# Side-chain replacements in a minibinder against CspG

The target is cold shock-like protein CspG.

Target sequence: MSNSTTGLVKWFNEEKGFGFITQDNGGDDVFVHFRSITSDGFKTLAEGQKVSFEVEQGQKGLQAANVVAL

Starting minibinder: SPPPSEKTLEELISFLEKAIKKAKKENLSNKELKKIDKKFSKRVDASGNPMLINQIGAQKNHFVEVMPGESYLTLLEMYLIIAEHMLKDVRAAQ

A model of the two together, with the target as the first chain:
């Protein structure tokens, strides 16, 4: 059983391959990079896309792992 | 956490735009670009704003860990994108 959470893609810049996710639980926004997207095919996200993901605490700020489009 | 002020974001964006223009015009080395990153990070930390510190920090952590060999110019450009989105959000909330 994973400790995943859900949220909505706040924005995603396709040129640089990164963006931020707004967590459903009201936590801080979470950084996402295209390499963390586990979907087959194009590794990109759309603004407003519902996702599941795991949150990793970095030294400063949060980053997403195992991002799956829902 | 409250978002940073519009003035804080405008000042950071101005710093980044000026630094990026100089870096491109003068073909600054990665060593020089790292010094610019340190100056920018000091300004972010001095703001005391947790949202700004956290989002800029998350980008820097990813850049260092996952993008070895990339120019720090790319990092500065990514910071600018973050700050511009924050400014858009702050203005929309008024």
């Amino acid at each position: 059983m994973s400790n995943s959470t859900t949220g909505l893609v706040k924005w995603f810049n396709e040129e640089k391959g990164f963006g931020f996710i707004t967590q459903d639980n009201g936590g801080d926004d979470v950084f996402v990079h295209f390499r963390s997207i586990t979907s087959d095919g194009f590794k990109t996200l759309a603004e407003g896309q519902k996702v599941s993901f795991e949150v990793e605490q970095g030294q400063k700020g949060l980053q997403a792992a195992n991002v799956v489009a829902l | 956490s409250p978002p940073p002020s519009e003035k804080t974001l405008e000042e950071l964006i101005s710093f980044l735009e000026k630094a990026i223009k100089k870096a491109k015009k003068e073909n600054l080395s990665n060593k020089e670009l790292k010094k610019i990153d340190k100056k920018f990070s000091k300004r972010v930390d001095a703001s005391g704003n947790p949202m700004l510190i956290n989002q800029i920090g998350a980008q820097k952590n990813h850049f260092v860990e996952v993008m070895p060999g990339e120019s720090y110019l790319t990092l500065l450009e990514m910071y600018l994108i973050i700050a511009e989105h924050m400014l858009k959000d702050v203005r929309a909330a008024q």

All structures and binding effects described here were computed, and none was observed in an experiment.

## 1. Positions 55 and 62

The first variant combined Q to D at position 55 with H to F at position 62, both in binder helix 3. Q55 had packed on target F20 and hydrogen-bonded to target D29, while H62 had rested on target F31 and H33, hydrogen-bonding to the latter.

Computed binding went down sharply, and the starting sequence remained the working design. The binder shifted, D55 found no lasting partner, and F62 lay against target F31 and Q63. A short, negative side chain near target D29 was a plausible cause, although this variant could not separate the replacements.

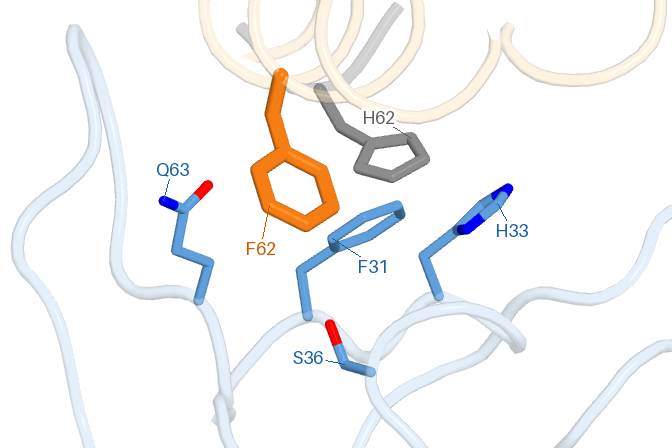
H to F at position 62 beside target F31, H33 and Q63, with the old side chain gray, the new one orange and target residues blue. Each close-up shows one of several predicted models, with close polar atoms joined by dashes; the discussion ignores those that don't recur across predictions.

## 2. Position 61

Next came N to D at position 61, in helix 3. The asparagine had hydrogen-bonded to the backbone of target K60.

Computed binding went up, and D61 entered the working design. It nestled against the target's G58, Q59 and K60 and hydrogen-bonded to the backbone from Q59 through G61. A carboxylate accepts hydrogen bonds through both oxygens, which probably suited the backbone NH groups of this loop.

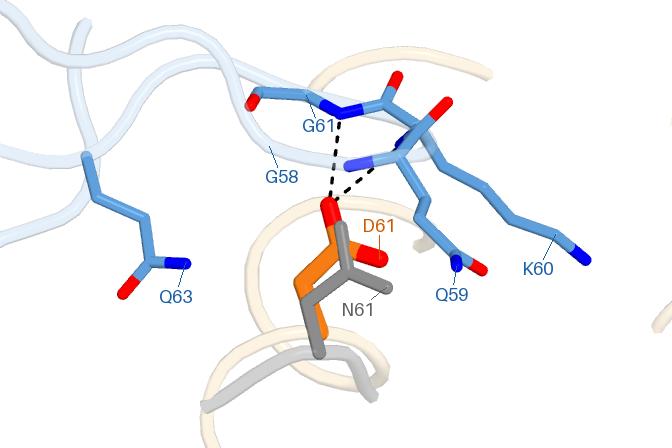
N to D at position 61, with the target loop from G58 to G61.

## 3. Position 58

A to G at position 58 removed a helix 3 methyl group that had sat against target F31 and G61.

The result was a large drop in computed binding, so alanine stayed. G58 only grazed target K60, and binder N54 and Q55 lost their hydrogen bonds to target D29. The methyl may have helped seat this version of the helix.

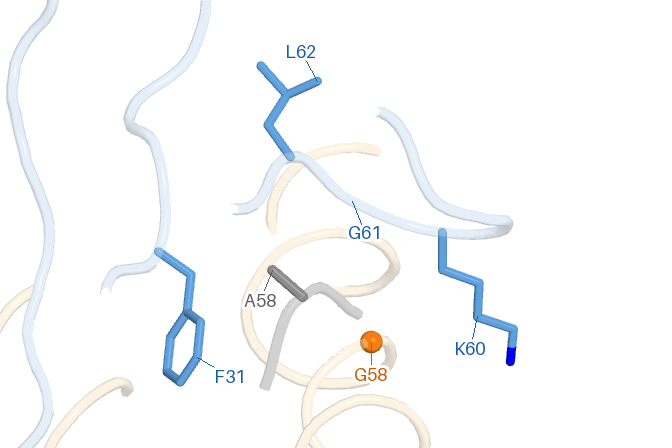
A to G at position 58, near target F31, K60 and G61.

## 4. Position 61

D to E at position 61 lengthened the side chain that had engaged the target's G58 to G61 loop.

This variant was set aside because computed binding went down. E61 kept its hydrogen bonds to the backbone of target Q59 and K60 but lost the one to G61, along with its packing on K60. With the charge unchanged, the extra methylene probably spoiled the fit.

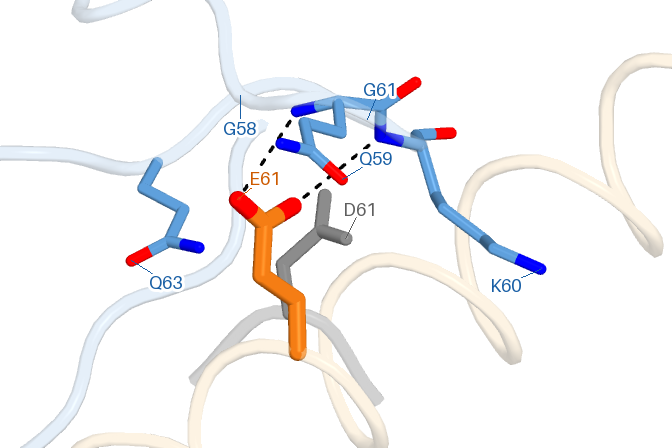
D to E at position 61, alongside target G58, Q59, K60 and G61.

## 5. Position 55

Q to M at position 55 put a nonpolar side chain where glutamine had touched target F20 and hydrogen-bonded to target D29.

Computed binding held about level, and Q55 was retained. Methionine still packed on F20 but gave up the hydrogen bond. Its greasier surface may have compensated for that loss.

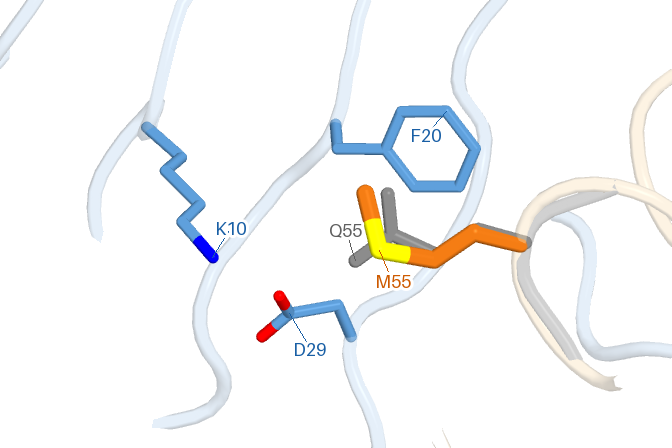
Q to M at position 55, with target K10, F20 and D29.

## 6. Position 85

In binder helix 4, H to R at position 85 exchanged a ring that had leaned on target W11 for a long, positive side chain.

Computed binding went down steeply, leaving the working design unchanged. R85 still touched W11, but over in helix 3, binder N54 and Q55 lost their hydrogen bonds to target D29. A compact ring may have fitted the tryptophan better, though the local contacts did not explain so large a loss.

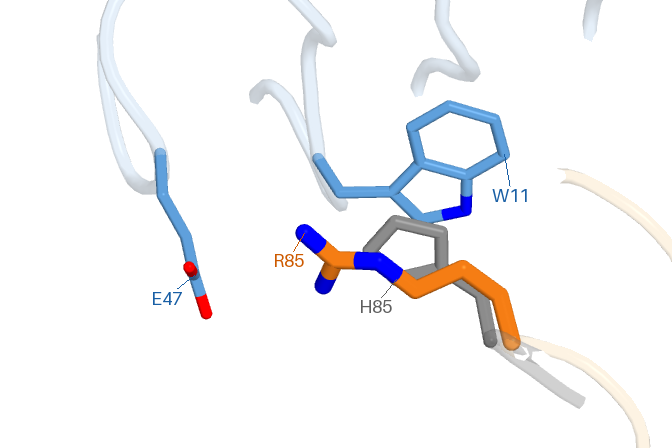
H to R at position 85, shown with target W11 and E47.

## 7. Position 58

A to N at position 58 introduced a larger, polar group where alanine had met target F31 and G61.

Computed binding went far down, and the replacement was dropped. N58 packed on target K60 instead, while binder N54 lost its hydrogen bonds to the backbone of target D29 and L62. The space was probably too tight for an amide.

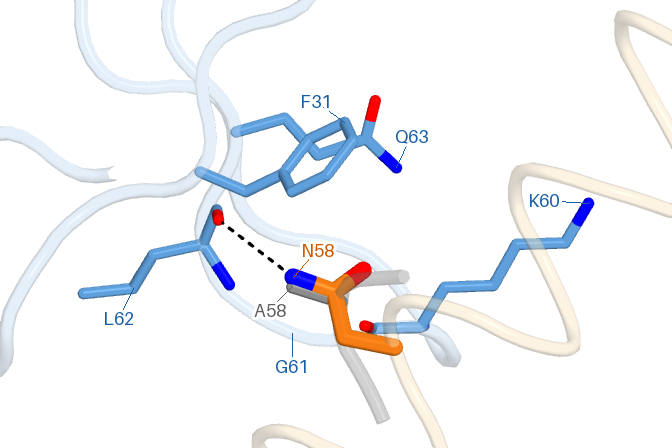
A to N at position 58, among target F31, K60, G61 and L62.

## 8. Positions 59 and 89

This variant paired Q to E at position 59, in helix 3, with D to E at position 89, in helix 4. Binder Q59 had packed on target F31, and D89 had formed a salt bridge with target K10.

Together they sent computed binding down substantially, and neither was kept. Both contacts survived, and E89 even added packing on K10. Partly burying a charge against F31 could have been costly, but neither replacement was tested alone.

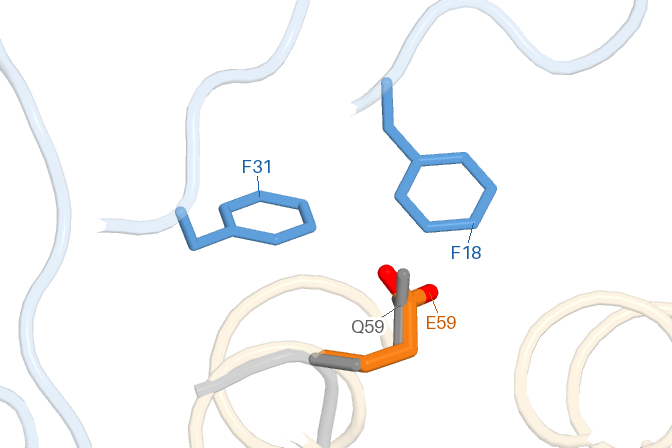
Q to E at binder position 59, next to target F18 and F31.

## 9. Position 55

Q to R at position 55 placed a positive charge where glutamine had contacted target F20 and D29.

Computed binding went down, so glutamine remained. R55 packed on both residues and formed a salt bridge with D29, which made the loss hard to read from contacts alone. Repulsion from nearby target K10, or the cost of stripping water from the charges, may have outweighed the bridge.

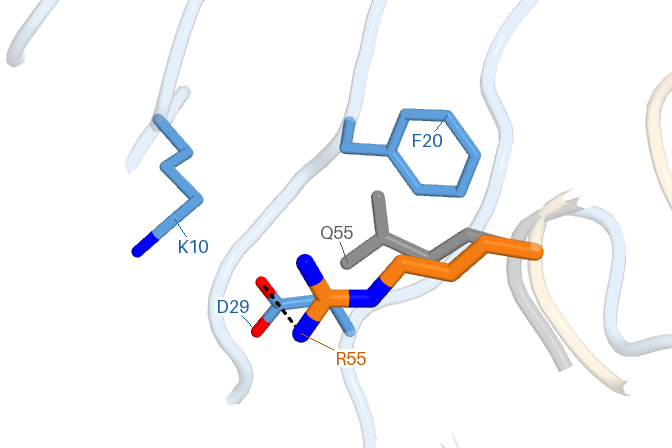
Q to R at position 55, with target K10, F20 and D29.

## 10. Position 58

A to V at position 58 enlarged the nonpolar group that had rested on target F31 and G61.

Down went computed binding, by a wide margin, and A58 was kept. The binder moved on the target, leaving V58 just brushing target K60 and pulling binder Q55 off target F20. As with asparagine, bulk seemed to be the problem, and valine's branching also suits helices less well.

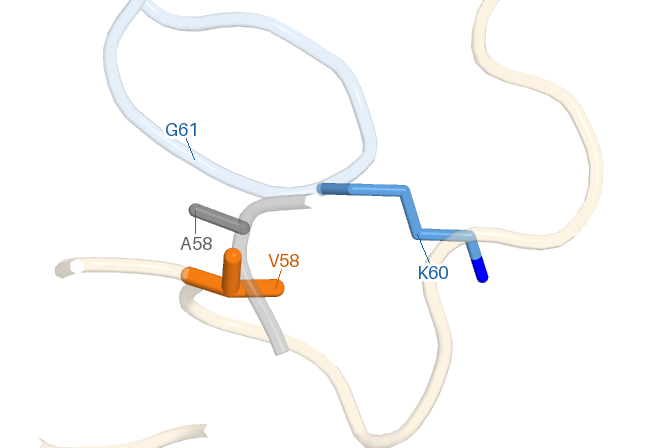
A to V at position 58 near target K60 and G61, with the old binder overlaid on the new pose.

## 11. Positions 3 and 55

P to L at position 3 was combined with Q to Y at position 55. The proline, in a binder loop, had made no persistent target contact, whereas Q55 had engaged target F20 and D29.

Computed binding went up, and the working design took both replacements. L3 stayed clear of the target, while Y55 packed on target F20 and D29 and hydrogen-bonded to target K10 and D29. An uncharged ring with a hydroxyl could plausibly serve aromatic, basic and acidic neighbors at once. That made tyrosine the likelier contributor, although its effect was not isolated.

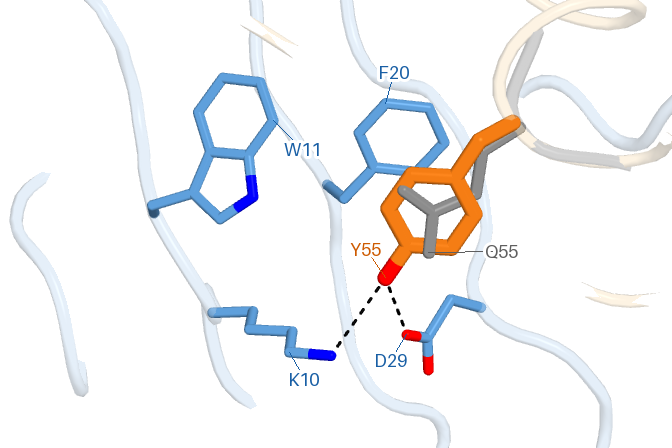
Q to Y at position 55, surrounded by target K10, W11, F20 and D29.

## 12. Position 59

Q to A at binder position 59 trimmed a side chain that had lain against target F31.

Computed binding went up, and A59 was carried forward. Alanine still reached F31, binder M78 traded its contact with target K16 for one with F31, and binder E77 gained packing on K16. Removing the polar amide probably let nonpolar groups close around the target's ring.

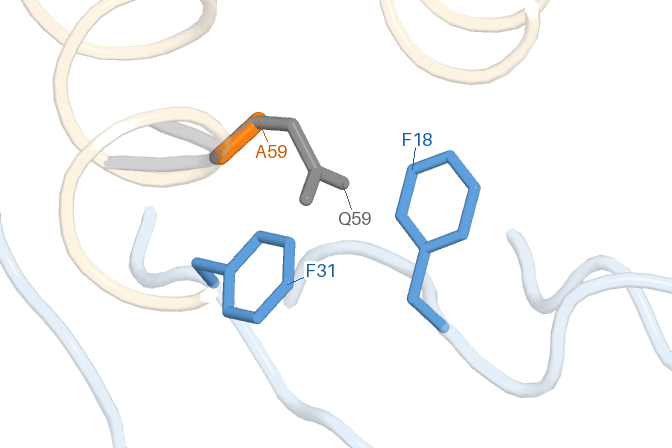
Q to A at binder position 59, beside target F18 and F31.

## 13. Position 74

T to Y at position 74 enlarged a helix 4 residue that had only skimmed target K16.

Computed binding barely moved, so the working design kept threonine. Y74 packed on K16 and hydrogen-bonded to its backbone, but binder A59 lost touch with target F31. The gain at the edge may have been offset by the loss at the center.

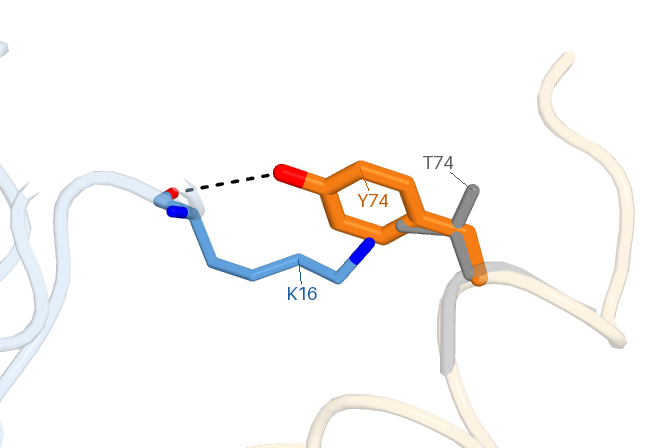
T to Y at position 74, with target K16.

## 14. Position 82

I to P at position 82 altered a helix 4 residue that had packed against target W11, F18 and F20.

Computed binding went down heavily, and I82 stayed. P82 touched W11 and F18 but not F20, and binder A59 came away from target F31. Proline lacks the backbone NH that a helix needs, so it probably distorted helix 4 as well as covering less aromatic surface.

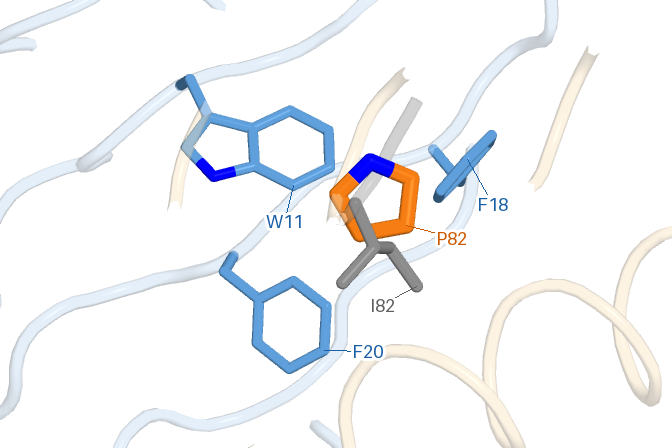
I to P at position 82, facing target W11, F18 and F20.

## 15. Positions 58 and 62

A to G at position 58 was joined by H to F at position 62. A58 had contacted target F31 and G61, and H62 had packed on target F31 and H33, with a hydrogen bond to H33.

Computed binding was essentially unchanged, and the pair was not adopted. G58 made only glancing contacts, while F62 packed on target F31, H33 and Q63. Glycine had been costly in variant 3, so either F62 or the replacements adopted since then may have cushioned the loss of the methyl.

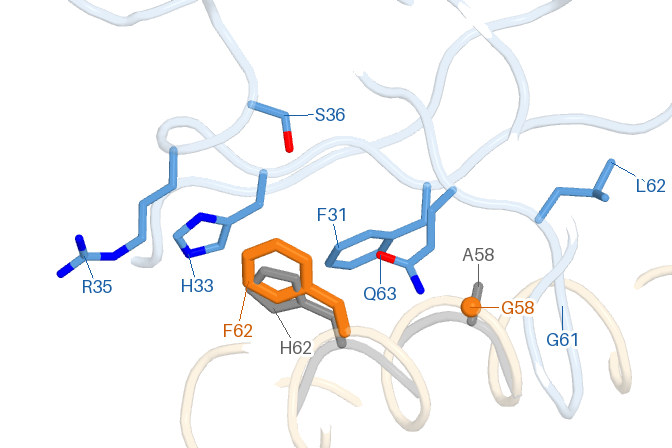
A to G at position 58 and H to F at position 62, with target F31, H33, G61 and Q63.

## 16. Position 62

H to F at position 62 was then made alone, replacing the histidine that had rested on target F31 and hydrogen-bonded to target H33.

Computed binding again stayed about the same, and H62 remained. F62 packed on target F31, H33 and Q63, perhaps making up for the missing hydrogen bond. This pointed toward D55 as the cause of the first variant's drop, though the surrounding sequence had since changed.

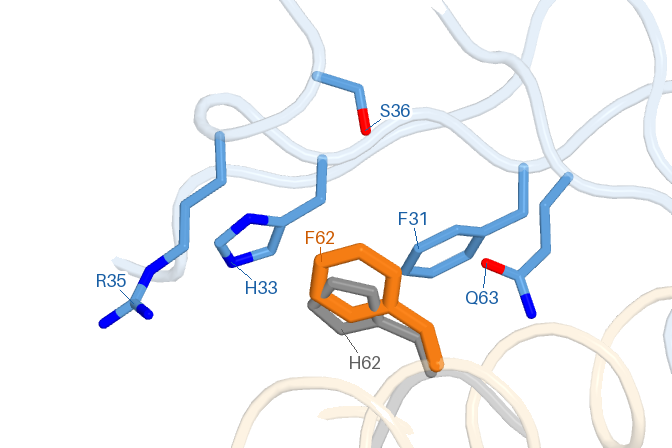
H to F at position 62, near target F31, H33 and Q63.

## What the predictions favor against CspG

The best design was variant 12, which carried L3, Y55, A59 and D61. Its computed binding was far above that of the start, and its interface was predicted with confidence.

Final sequence: SPLPSEKTLEELISFLEKAIKKAKKENLSNKELKKIDKKFSKRVDASGNPMLINYIGAAKDHFVEVMPGESYLTLLEMYLIIAEHMLKDVRAAQ

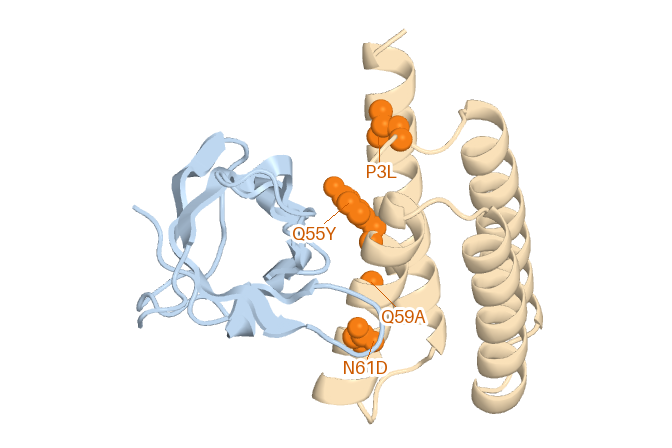
The whole final complex, with the target pale blue, the binder pale orange and side chains that differ from the start as orange spheres.

The predictions favored covering the target's aromatic face (W11, F18, F20 and F31) with binder helices 3 and 4. Nonpolar M78, I81 and I82 and the ring of H85 supplied much of that cover. Small side chains suited binder positions 58 and 59, with alanine the safest choice, while position 62 accepted histidine or phenylalanine.

Around that face, the models preferred closely fitted polar groups: a short aspartate at binder position 61 for the target's G58 to G61 loop, and an uncharged residue at 55, with tyrosine in the best design. Binder N54 held the backbone of target D29 and L62, and binder E77 and D89 paired with target K16 and K10, respectively.

The predictions argued against bulk at binder position 58, extra length at 61, arginine at 55 or 85, proline at 82 and, less certainly, acidic residues at 55 or 59. An added contact did not by itself mean better computed binding.